Designing a minibinder for the universal stress protein NhaX

The target is the universal stress protein NhaX from Dialister micraerophilus, or possibly one domain of it.

Target sequence: MIMEGGIQMLNYKNILVPYDGSDHARKALEHAIDLAQCSKECKMYIATIFSKAKALKHSEEKSVEELRQIAKDELEKAAAKVPETVKKETIFLEGEPRPELLMLAEEHNCDLIVMGSRGLGPIEGILMGSVSSYLVSHSKAQVYIIK

Its site centres on the C-terminal strand, Q142 to I146, and the helix just before it, which carries S133, V136 and S137. The binder, 93 residues long, meets this site with its first two helices and its second strand.

Starting binder: SLLEFPFGPNGIVIVLPPIDEDDVDLLEEHLNKFFQIFDDHPKSTAEYPILLQKDPKTGEILIEIGLEIDEDSPEDQKVVAKVKELAEKIRSQ

In silico complex, binder last:
Amino acid sequence: MIMEGGIQMLNYKNILVPYDGSDHARKALEHAIDLAQCSKECKMYIATIFSKAKALKHSEEKSVEELRQIAKDELEKAAAKVPETVKKETIFLEGEPRPELLMLAEEHNCDLIVMGSRGLGPIEGILMGSVSSYLVSHSKAQVYIIK
Amino acid sequence: SLLEFPFGPNGIVIVLPPIDEDDVDLLEEHLNKFFQIFDDHPKSTAEYPILLQKDPKTGEILIEIGLEIDEDSPEDQKVVAKVKELAEKIRSQ
Repeated sequence: MIMEGGIQMLNYKNILVPYDGSDHARKALEHAIDLAQCSKECKMYIATIFSKAKALKHSEEKSVEELRQIAKDELEKAAAKVPETVKKETIFLEGEPRPELLMLAEEHNCDLIVMGSRGLGPIEGILMGSVSSYLVSHSKAQVYIIK
Repeated sequence: SLLEFPFGPNGIVIVLPPIDEDDVDLLEEHLNKFFQIFDDHPKSTAEYPILLQKDPKTGEILIEIGLEIDEDSPEDQKVVAKVKELAEKIRSQ
């Protein structure tokens, strides 16, 4: 454990950050950045899983294509917040959050998944329902939730 | 502090019995009940981390909650008591 002004050194190697543009996801991203900065060598994977089915169910005034572009724009804004000293990659997939996020965590050997608490997100078509419970049950990664 | 927490010295640690991988709804139900306890008794902090992990050997679910507990605070003692009651209720099922 290395201390500098009370800061502890962490050892996470690959952090997955599911991102839906919600306030909770933005808070989760801020925490993930801090965790990555406190880890010796860490890469962040910021991932948006866009569900066409959920977009259709919750869309009243915007097309699925408009919602998809909004989600992509939010992902790019999230990536822009990551300091240059932190390695990062953005991932945009269409599918169901649970299996896609599990696949990403396994594919990239993630040892931590940082996500916001459950709730309605501001981006229609991206919902973060029981995803954390699913990931804890099926993944080897630790799941870090910001309330 | 009775337990060490990765993001703070005085968190709460809860261990739940193994839950069938196919019963994600049950785990979600348990987590929501714990979250309700903290939502009903807000701390002075604006946000707090929760770390979840499945023990690879036993399948038990470890929940570490990064709220700093003051053992001399009646409000904090009530939160700890409610958490312990819920954990015992879950274990007895």

All structures and binding effects here are inferred by computation, not observed. Each round mutates the incumbent, the best design so far, and is judged against it.

1. Q: Binder L27, in helix 2, rests against target S133 and V136, while I50, in strand 2, pairs its backbone with target I145 and touches K147. Is there any binding benefit from L27Q+I50Y?

A: None. It's a large predicted liability, and the starting design stays. Q27 hydrogen-bonds to target S133 and S137 but leaves V136. Y50 keeps the pairing, yet the binder shifts and Y48 loses its backbone bond to target K147. Lost nonpolar contact and a shortened strand pairing may both contribute.

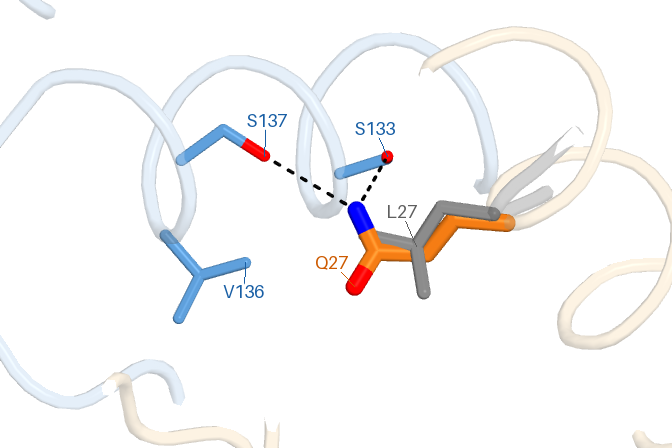
L27Q beside target S133, V136 and S137, with the old side chain gray, the new one orange and target residues blue. These views use one predicted model apiece and draw its polar contacts as dashes; the text follows the consensus of the predictions, so the two can differ.

2. Q: Binder V24 touches target S133 and Y134, E28 touches S130, and E47 hydrogen-bonds to H31 and contacts I146. Does V24I+E28D+E47D hurt or help binding?

A: Neither, as modelled, so the incumbent stands. In a shifted pose, I24 also reaches target H138, D28 hydrogen-bonds to S133, and D47 trades its partners for a salt bridge with K27. These conservative changes seem to exchange contacts of similar worth.

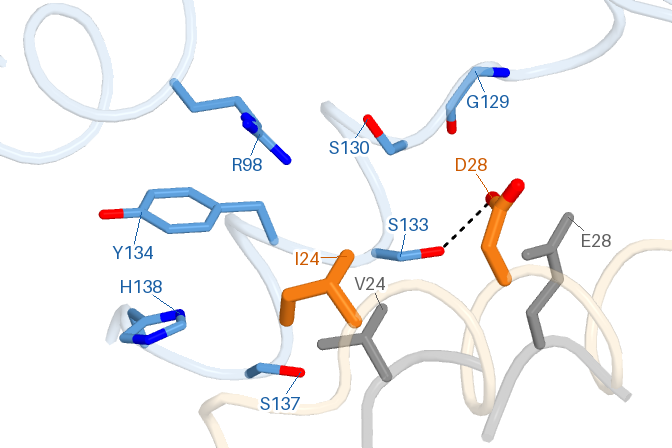
V24I and E28D with target S130, S133, Y134 and H138.

3. Q: In helix 2, binder F35 grazes target K147, and D39 forms a salt bridge with it. Does F35Y+D39E represent an improvement?

A: No; predicted binding is neither better nor worse, and neither mutation is kept. E39 preserves the charge and the bridge. The pose shifts and Y35 lies against target L127, M128 and K147, contacts that bring no evident gain.

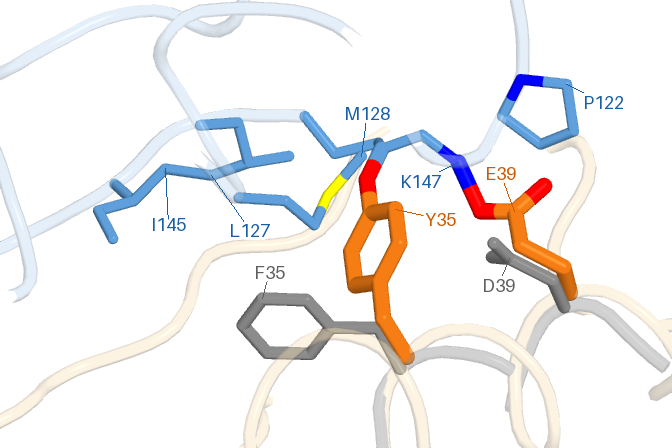
F35Y and D39E with target L127, M128 and K147.

4. Q: Binder D39 bridges to target K147. In strand 2, P49 touches target Y144, while L52 contacts V136 and I145 and pairs its backbone with V143. With D39Y+P49M+L52P, would the complex be more or less stable?

A: Far less stable, by prediction, so the set is dropped. M49 still touches target Y144, Y39 trades the bridge for contact with R118, and P52 keeps only V136. Proline has no backbone NH to donate, making broken strand pairing the likeliest cause, though it is not isolated.

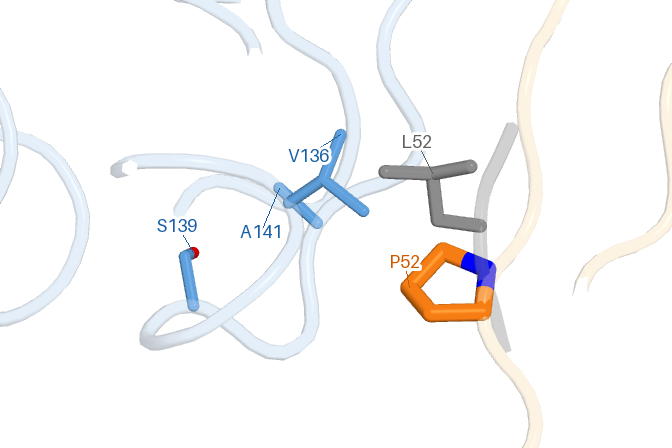
L52P near target V136, S139 and A141, with the old binder laid onto the new pose.

5. Q: Binder L16, in strand 1, has no lasting target contact, and P49 leans on target Y144. Might L16I+P49G be expected to bind more poorly?

A: No; it should bind better, and it becomes the incumbent. I16 stays off the target, and G49 only brushes Y144 and I145. The binder shifts, bringing N32 to target L127 and the G129 backbone and breaking the D39 bridge to K147. Removing a rigid proline may let the strand settle, but the contacts alone don't explain the gain.

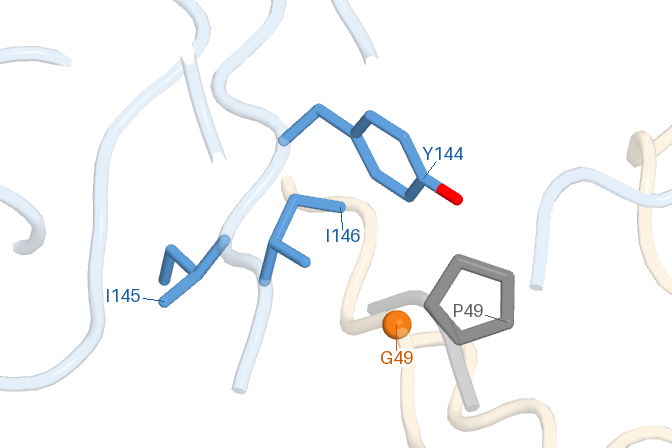
P49G beside target Y144, I145 and I146.

6. Q: Binder I19, in a loop, skims target S137, and L31, in helix 2, sits against S133. Any binding benefit from I19E+L31H?

A: None. It's a predicted liability and is discarded. E19 makes no steady contact. H31 meets target M128, G129 and I145 and hydrogen-bonds to the G129 backbone, but the pose shifts, and binder Q36 and Y48 lose hydrogen bonds to target R118 and S117. A rigid, polar ring may fit poorly here.

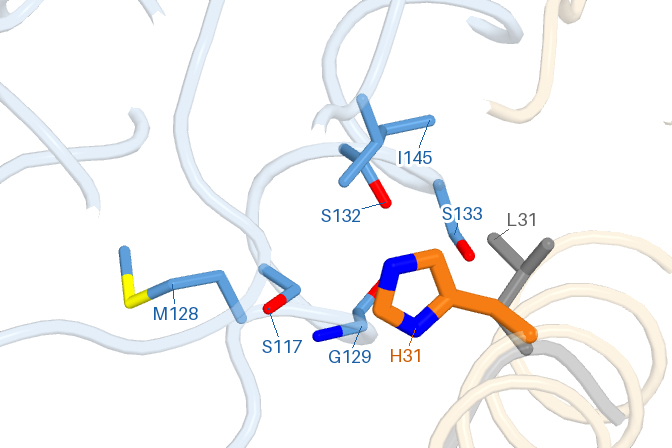
L31H among target M128, G129, S133 and I145.

7. Q: Binder P6, in helix 1, touches target L10, while P9, in a loop, has no steady partner. Does P6L+P9G hurt or help binding?

A: It helps, in the prediction, and both mutations carry forward. G9 remains off the target. L6 covers target L35 and Y144, and although binder F7 loses its hold on Y144, L2 gains target L10, L35 and L112. Removing the prolines plausibly lets helix 1 bury its leucines in this hydrophobic patch.

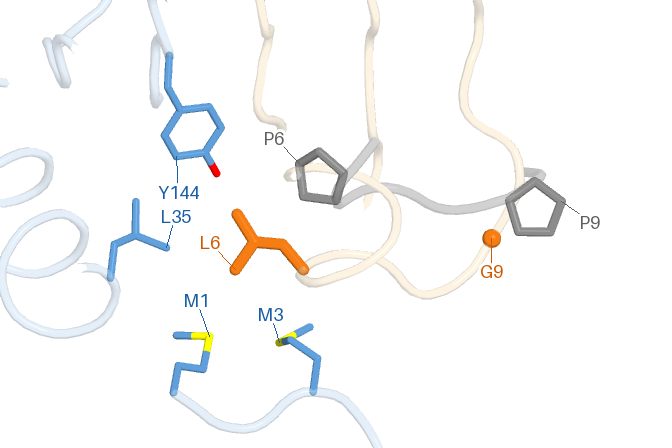
P6L and P9G with target L35 and Y144, the old binder laid onto the new pose.

8. Q: Binder L2 nestles among target L10, Y12, L35, L112 and Y144, and F5 touches L10 and C38. Is L2V+F5W an improvement?

A: No; computed binding is about the same, and the incumbent stays. The shorter V2 touches only target H31, while W5 moves onto target L35. The large indole may make up for the nonpolar contact that leucine supplied.

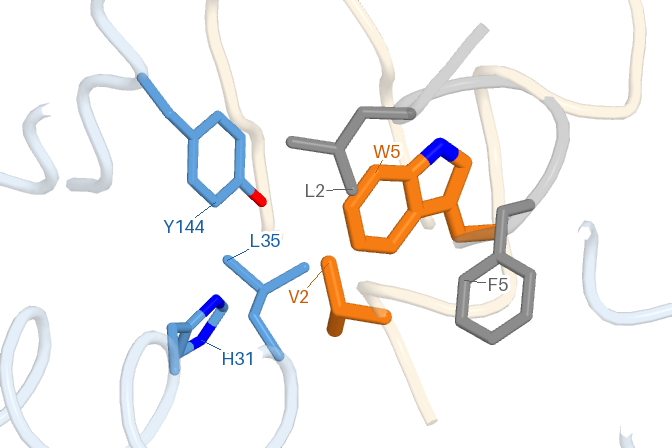
L2V and F5W with target H31, L35 and Y144, the old binder laid onto the new pose.

9. Q: Binder L2 occupies that same patch, E28 touches target G129 and S130, and K54 hydrogen-bonds to the S137 backbone. Would L2E+E28M+K54R make the complex more or less stable?

A: Less stable, as modelled, so it is set aside. E2 retains only target Y12, now with a hydrogen bond, and M28 only S130. R54 bonds to the backbone of target V136, S137 and S139. A charge at position 2 probably suits the greasy patch poorly, though the other mutations may share the cost.

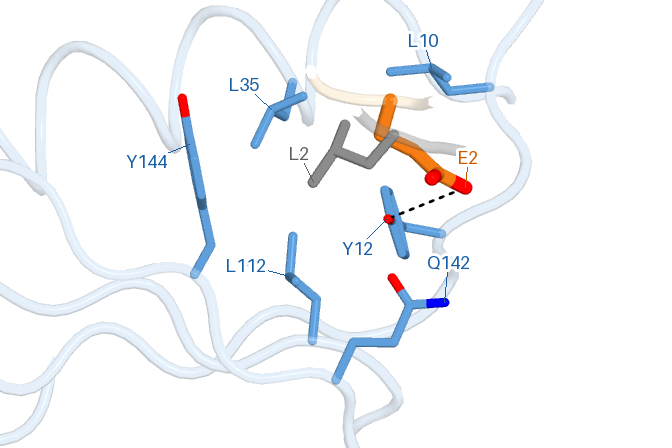
L2E with target L10, Y12, L35, L112 and Y144.

10. Q: Binder L6 covers target L35 and Y144, and I50 both pairs with and leans on target I145. Might L6K+I50R be expected to bind more poorly?

A: Yes, poorer binding is expected, and the incumbent holds. K6 loses contact, and in the shifted pose binder L2 leaves target L10, L35 and L112. R50 keeps the backbone bond but turns to target K147. Lost burial and neighbouring positive charges are both plausible costs.

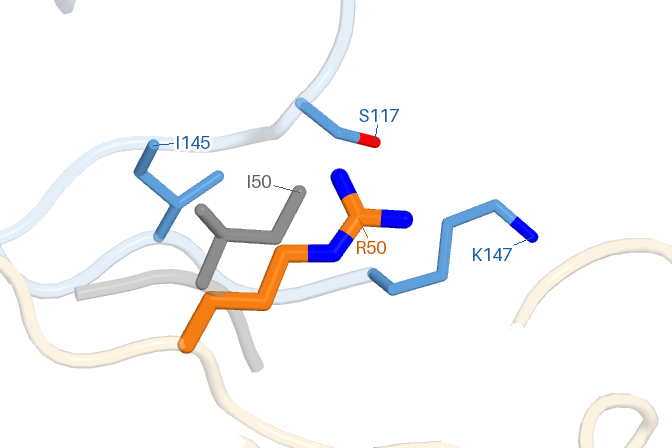
I50R with target S117, I145 and K147.

11. Q: Binder F35 now contacts target S117, L127, M128, G129 and I145, while A46, in a loop, grazes K147. Any binding benefit from F35N+A46P?

A: No benefit, no harm is predicted, and neither is adopted. Both N35 and P46 lack steady target contacts. Despite its many neighbours, the phenylalanine apparently contributes little overall.

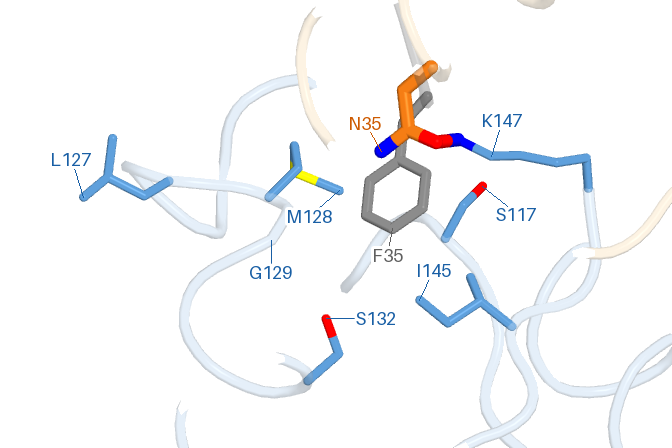
F35N with target S117, L127, M128, G129 and I145.

12. Q: Binder E21 has no steady contact, F38 touches target K147, and K54 bonds to the S137 backbone. Does E21F+F38Y+K54H hurt or help?

A: Neither, by computation, leaving the incumbent in place. F21 finds no partner, Y38 keeps target K147, and H54 bonds to the backbone of V136 and S139. Histidine can likely stand in for lysine as a donor to carbonyls at this helix end.

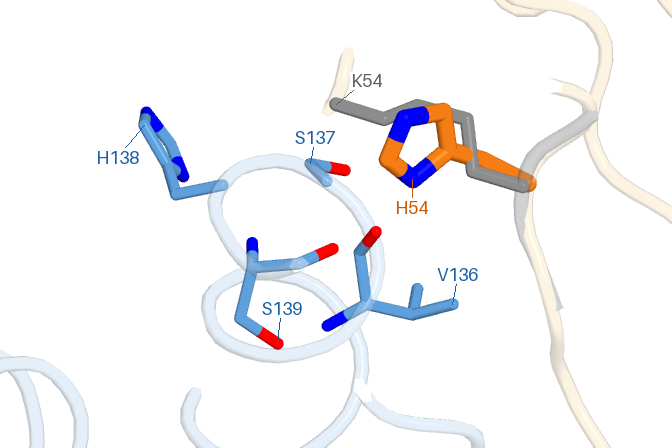
K54H near target V136, S137 and S139.

13. Q: Binder F7 skims target Y144, E28 touches G129 and S130, and F35 spans S117, L127 to G129, and I145. Does F7L+E28R+F35W improve binding?

A: No, it is a predicted regression and is not kept. L7 loses contact, R28 keeps the same partners, and W35 reaches target K147 but leaves L127 to G129. Binder V24 and L31 lose target S133. Tryptophan's bulk may push helix 2 away, or the charge reversal at 28 may matter.

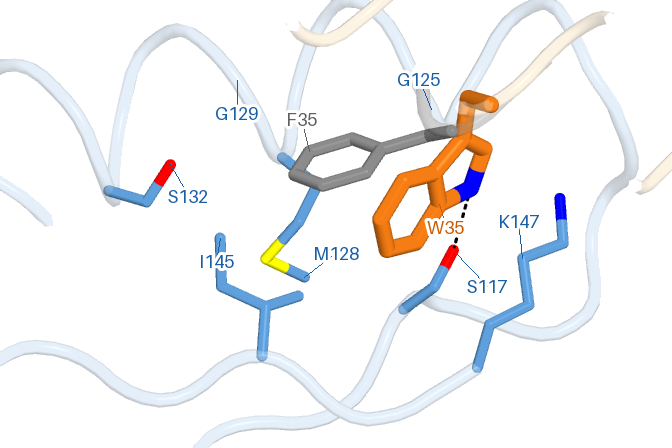
F35W with target S117, M128, G129, I145 and K147.

14. Q: Binder F35 holds those same contacts, T45 in a loop has none, and I61 in strand 3 touches target V136. With F35L+T45E+I61F, would the complex be more or less stable?

A: More stable, by prediction, and this becomes the incumbent. Binder L35 only brushes the target and E45 stays clear, while F61 covers target V136 and S137. Binder L31 moves onto target G129 and I145. The added ring at 61 and reduced bulk at 35 may improve the fit, but neither is tested alone.

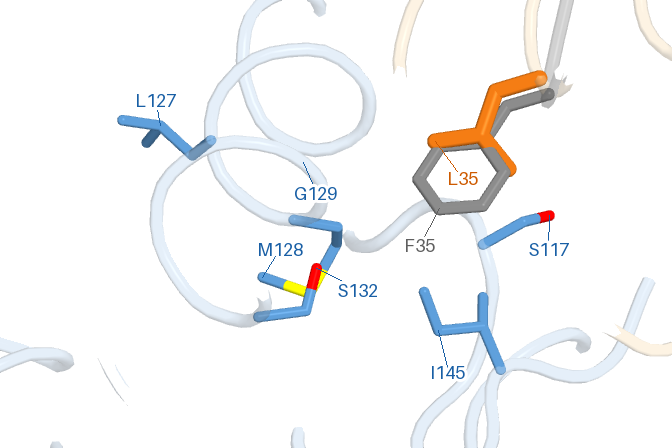
F35L with target S117, G129 and I145.

15. Q: Binder L6 rests on target L35 and Y144, and F38 on K147. Might L6E+F38R be expected to bind more poorly?

A: No; binding should be similar, and the incumbent remains. R38 still touches target K147. Unlike the earlier lysine, E6 keeps both partners and adds hydrogen bonds to target H31 and Y144, which may pay for placing a charge there.

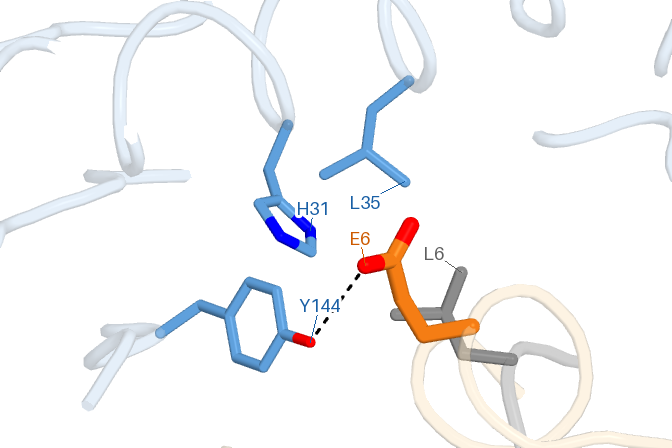
L6E with target H31, L35 and Y144.

16. Q: Binder L31 meets target G129 and I145, and F61 covers V136 and S137. Any binding benefit from L31Y+F61A?

A: None. It's a modelled liability and is dropped. Y31 keeps the same partners, but A61 no longer reaches the target. Uncovering target V136 is a likely cost, although a ring at 31 also accompanied the decline in round 6.

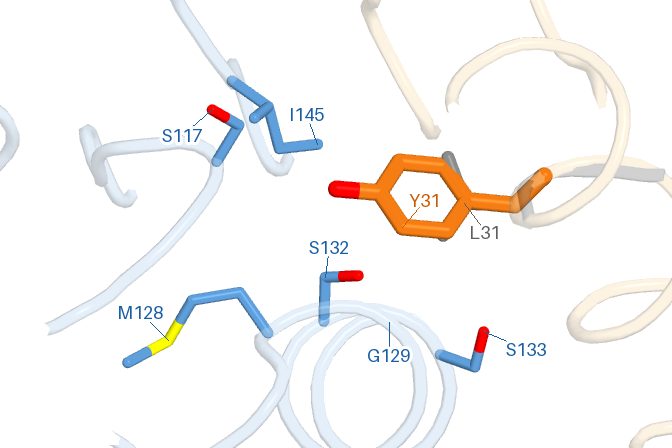
L31Y with target G129, S133 and I145.

17. Q: Binder F5 touches target I2 and L10, and V24 touches S137. Does F5E+V24P hurt or help?

A: Neither, as predicted, so the incumbent stays. E5 only skims target I7 and Q8, and P24 scarcely reaches S137. Both positions appear peripheral.

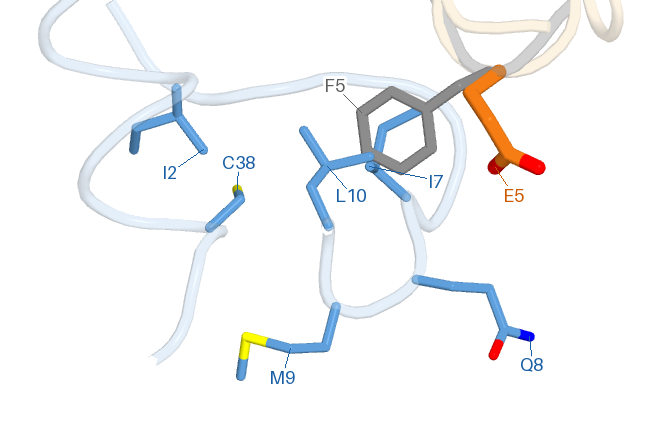
F5E with target I2, I7, Q8 and L10.

The best design comes from round 14 and carries P6L+P9G+L16I+F35L+T45E+P49G+I61F. It is predicted to bind far better than the start, with a confidently modelled interface.

Final binder: SLLEFLFGGNGIVIVIPPIDEDDVDLLEEHLNKFLQIFDDHPKSEAEYGILLQKDPKTGEFLIEIGLEIDEDSPEDQKVVAKVKELAEKIRSQ

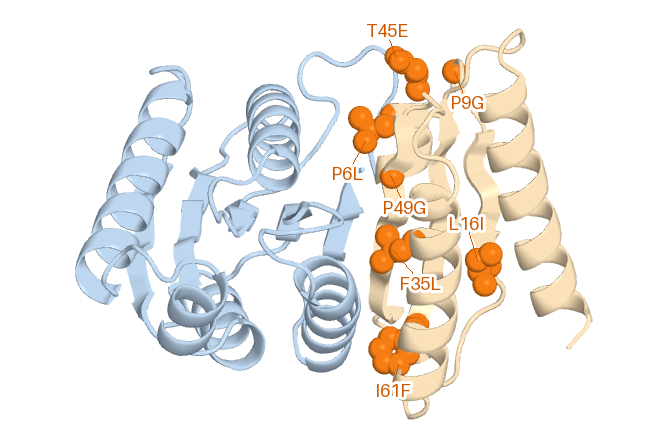
The final complex, target pale blue and binder pale orange, with side chains that differ from the start as orange spheres.

The predictions favor a strand that pairs with the target's, through binder I50 to target I145 and binder L52 to target V143, with nonpolar side chains at both. Around it, they favor leucines at binder 27 and 31 and phenylalanine at 61, facing target G129, S133, V136, S137 and I145, and a hydrogen-bond donor at 54 for the helix end. Leucines at binder 2 and 6 suit the patch around target L35 and Y144, though glutamate at 6 is tolerated when it finds hydrogen bonds. Binder positions 5, 24 and 38 look permissive, and 35 needs no large side chain.

Since mutations always came in groups, the cautions are inferences. The predictions argue against proline at binder 52, tyrosine or arginine at 50, glutamine at 27, rings at 31, glutamate at 2, lysine at 6, tryptophan at 35 and alanine at 61. Overall, they favor intact strand pairing and well-fitted nonpolar contact over extra side-chain hydrogen bonds.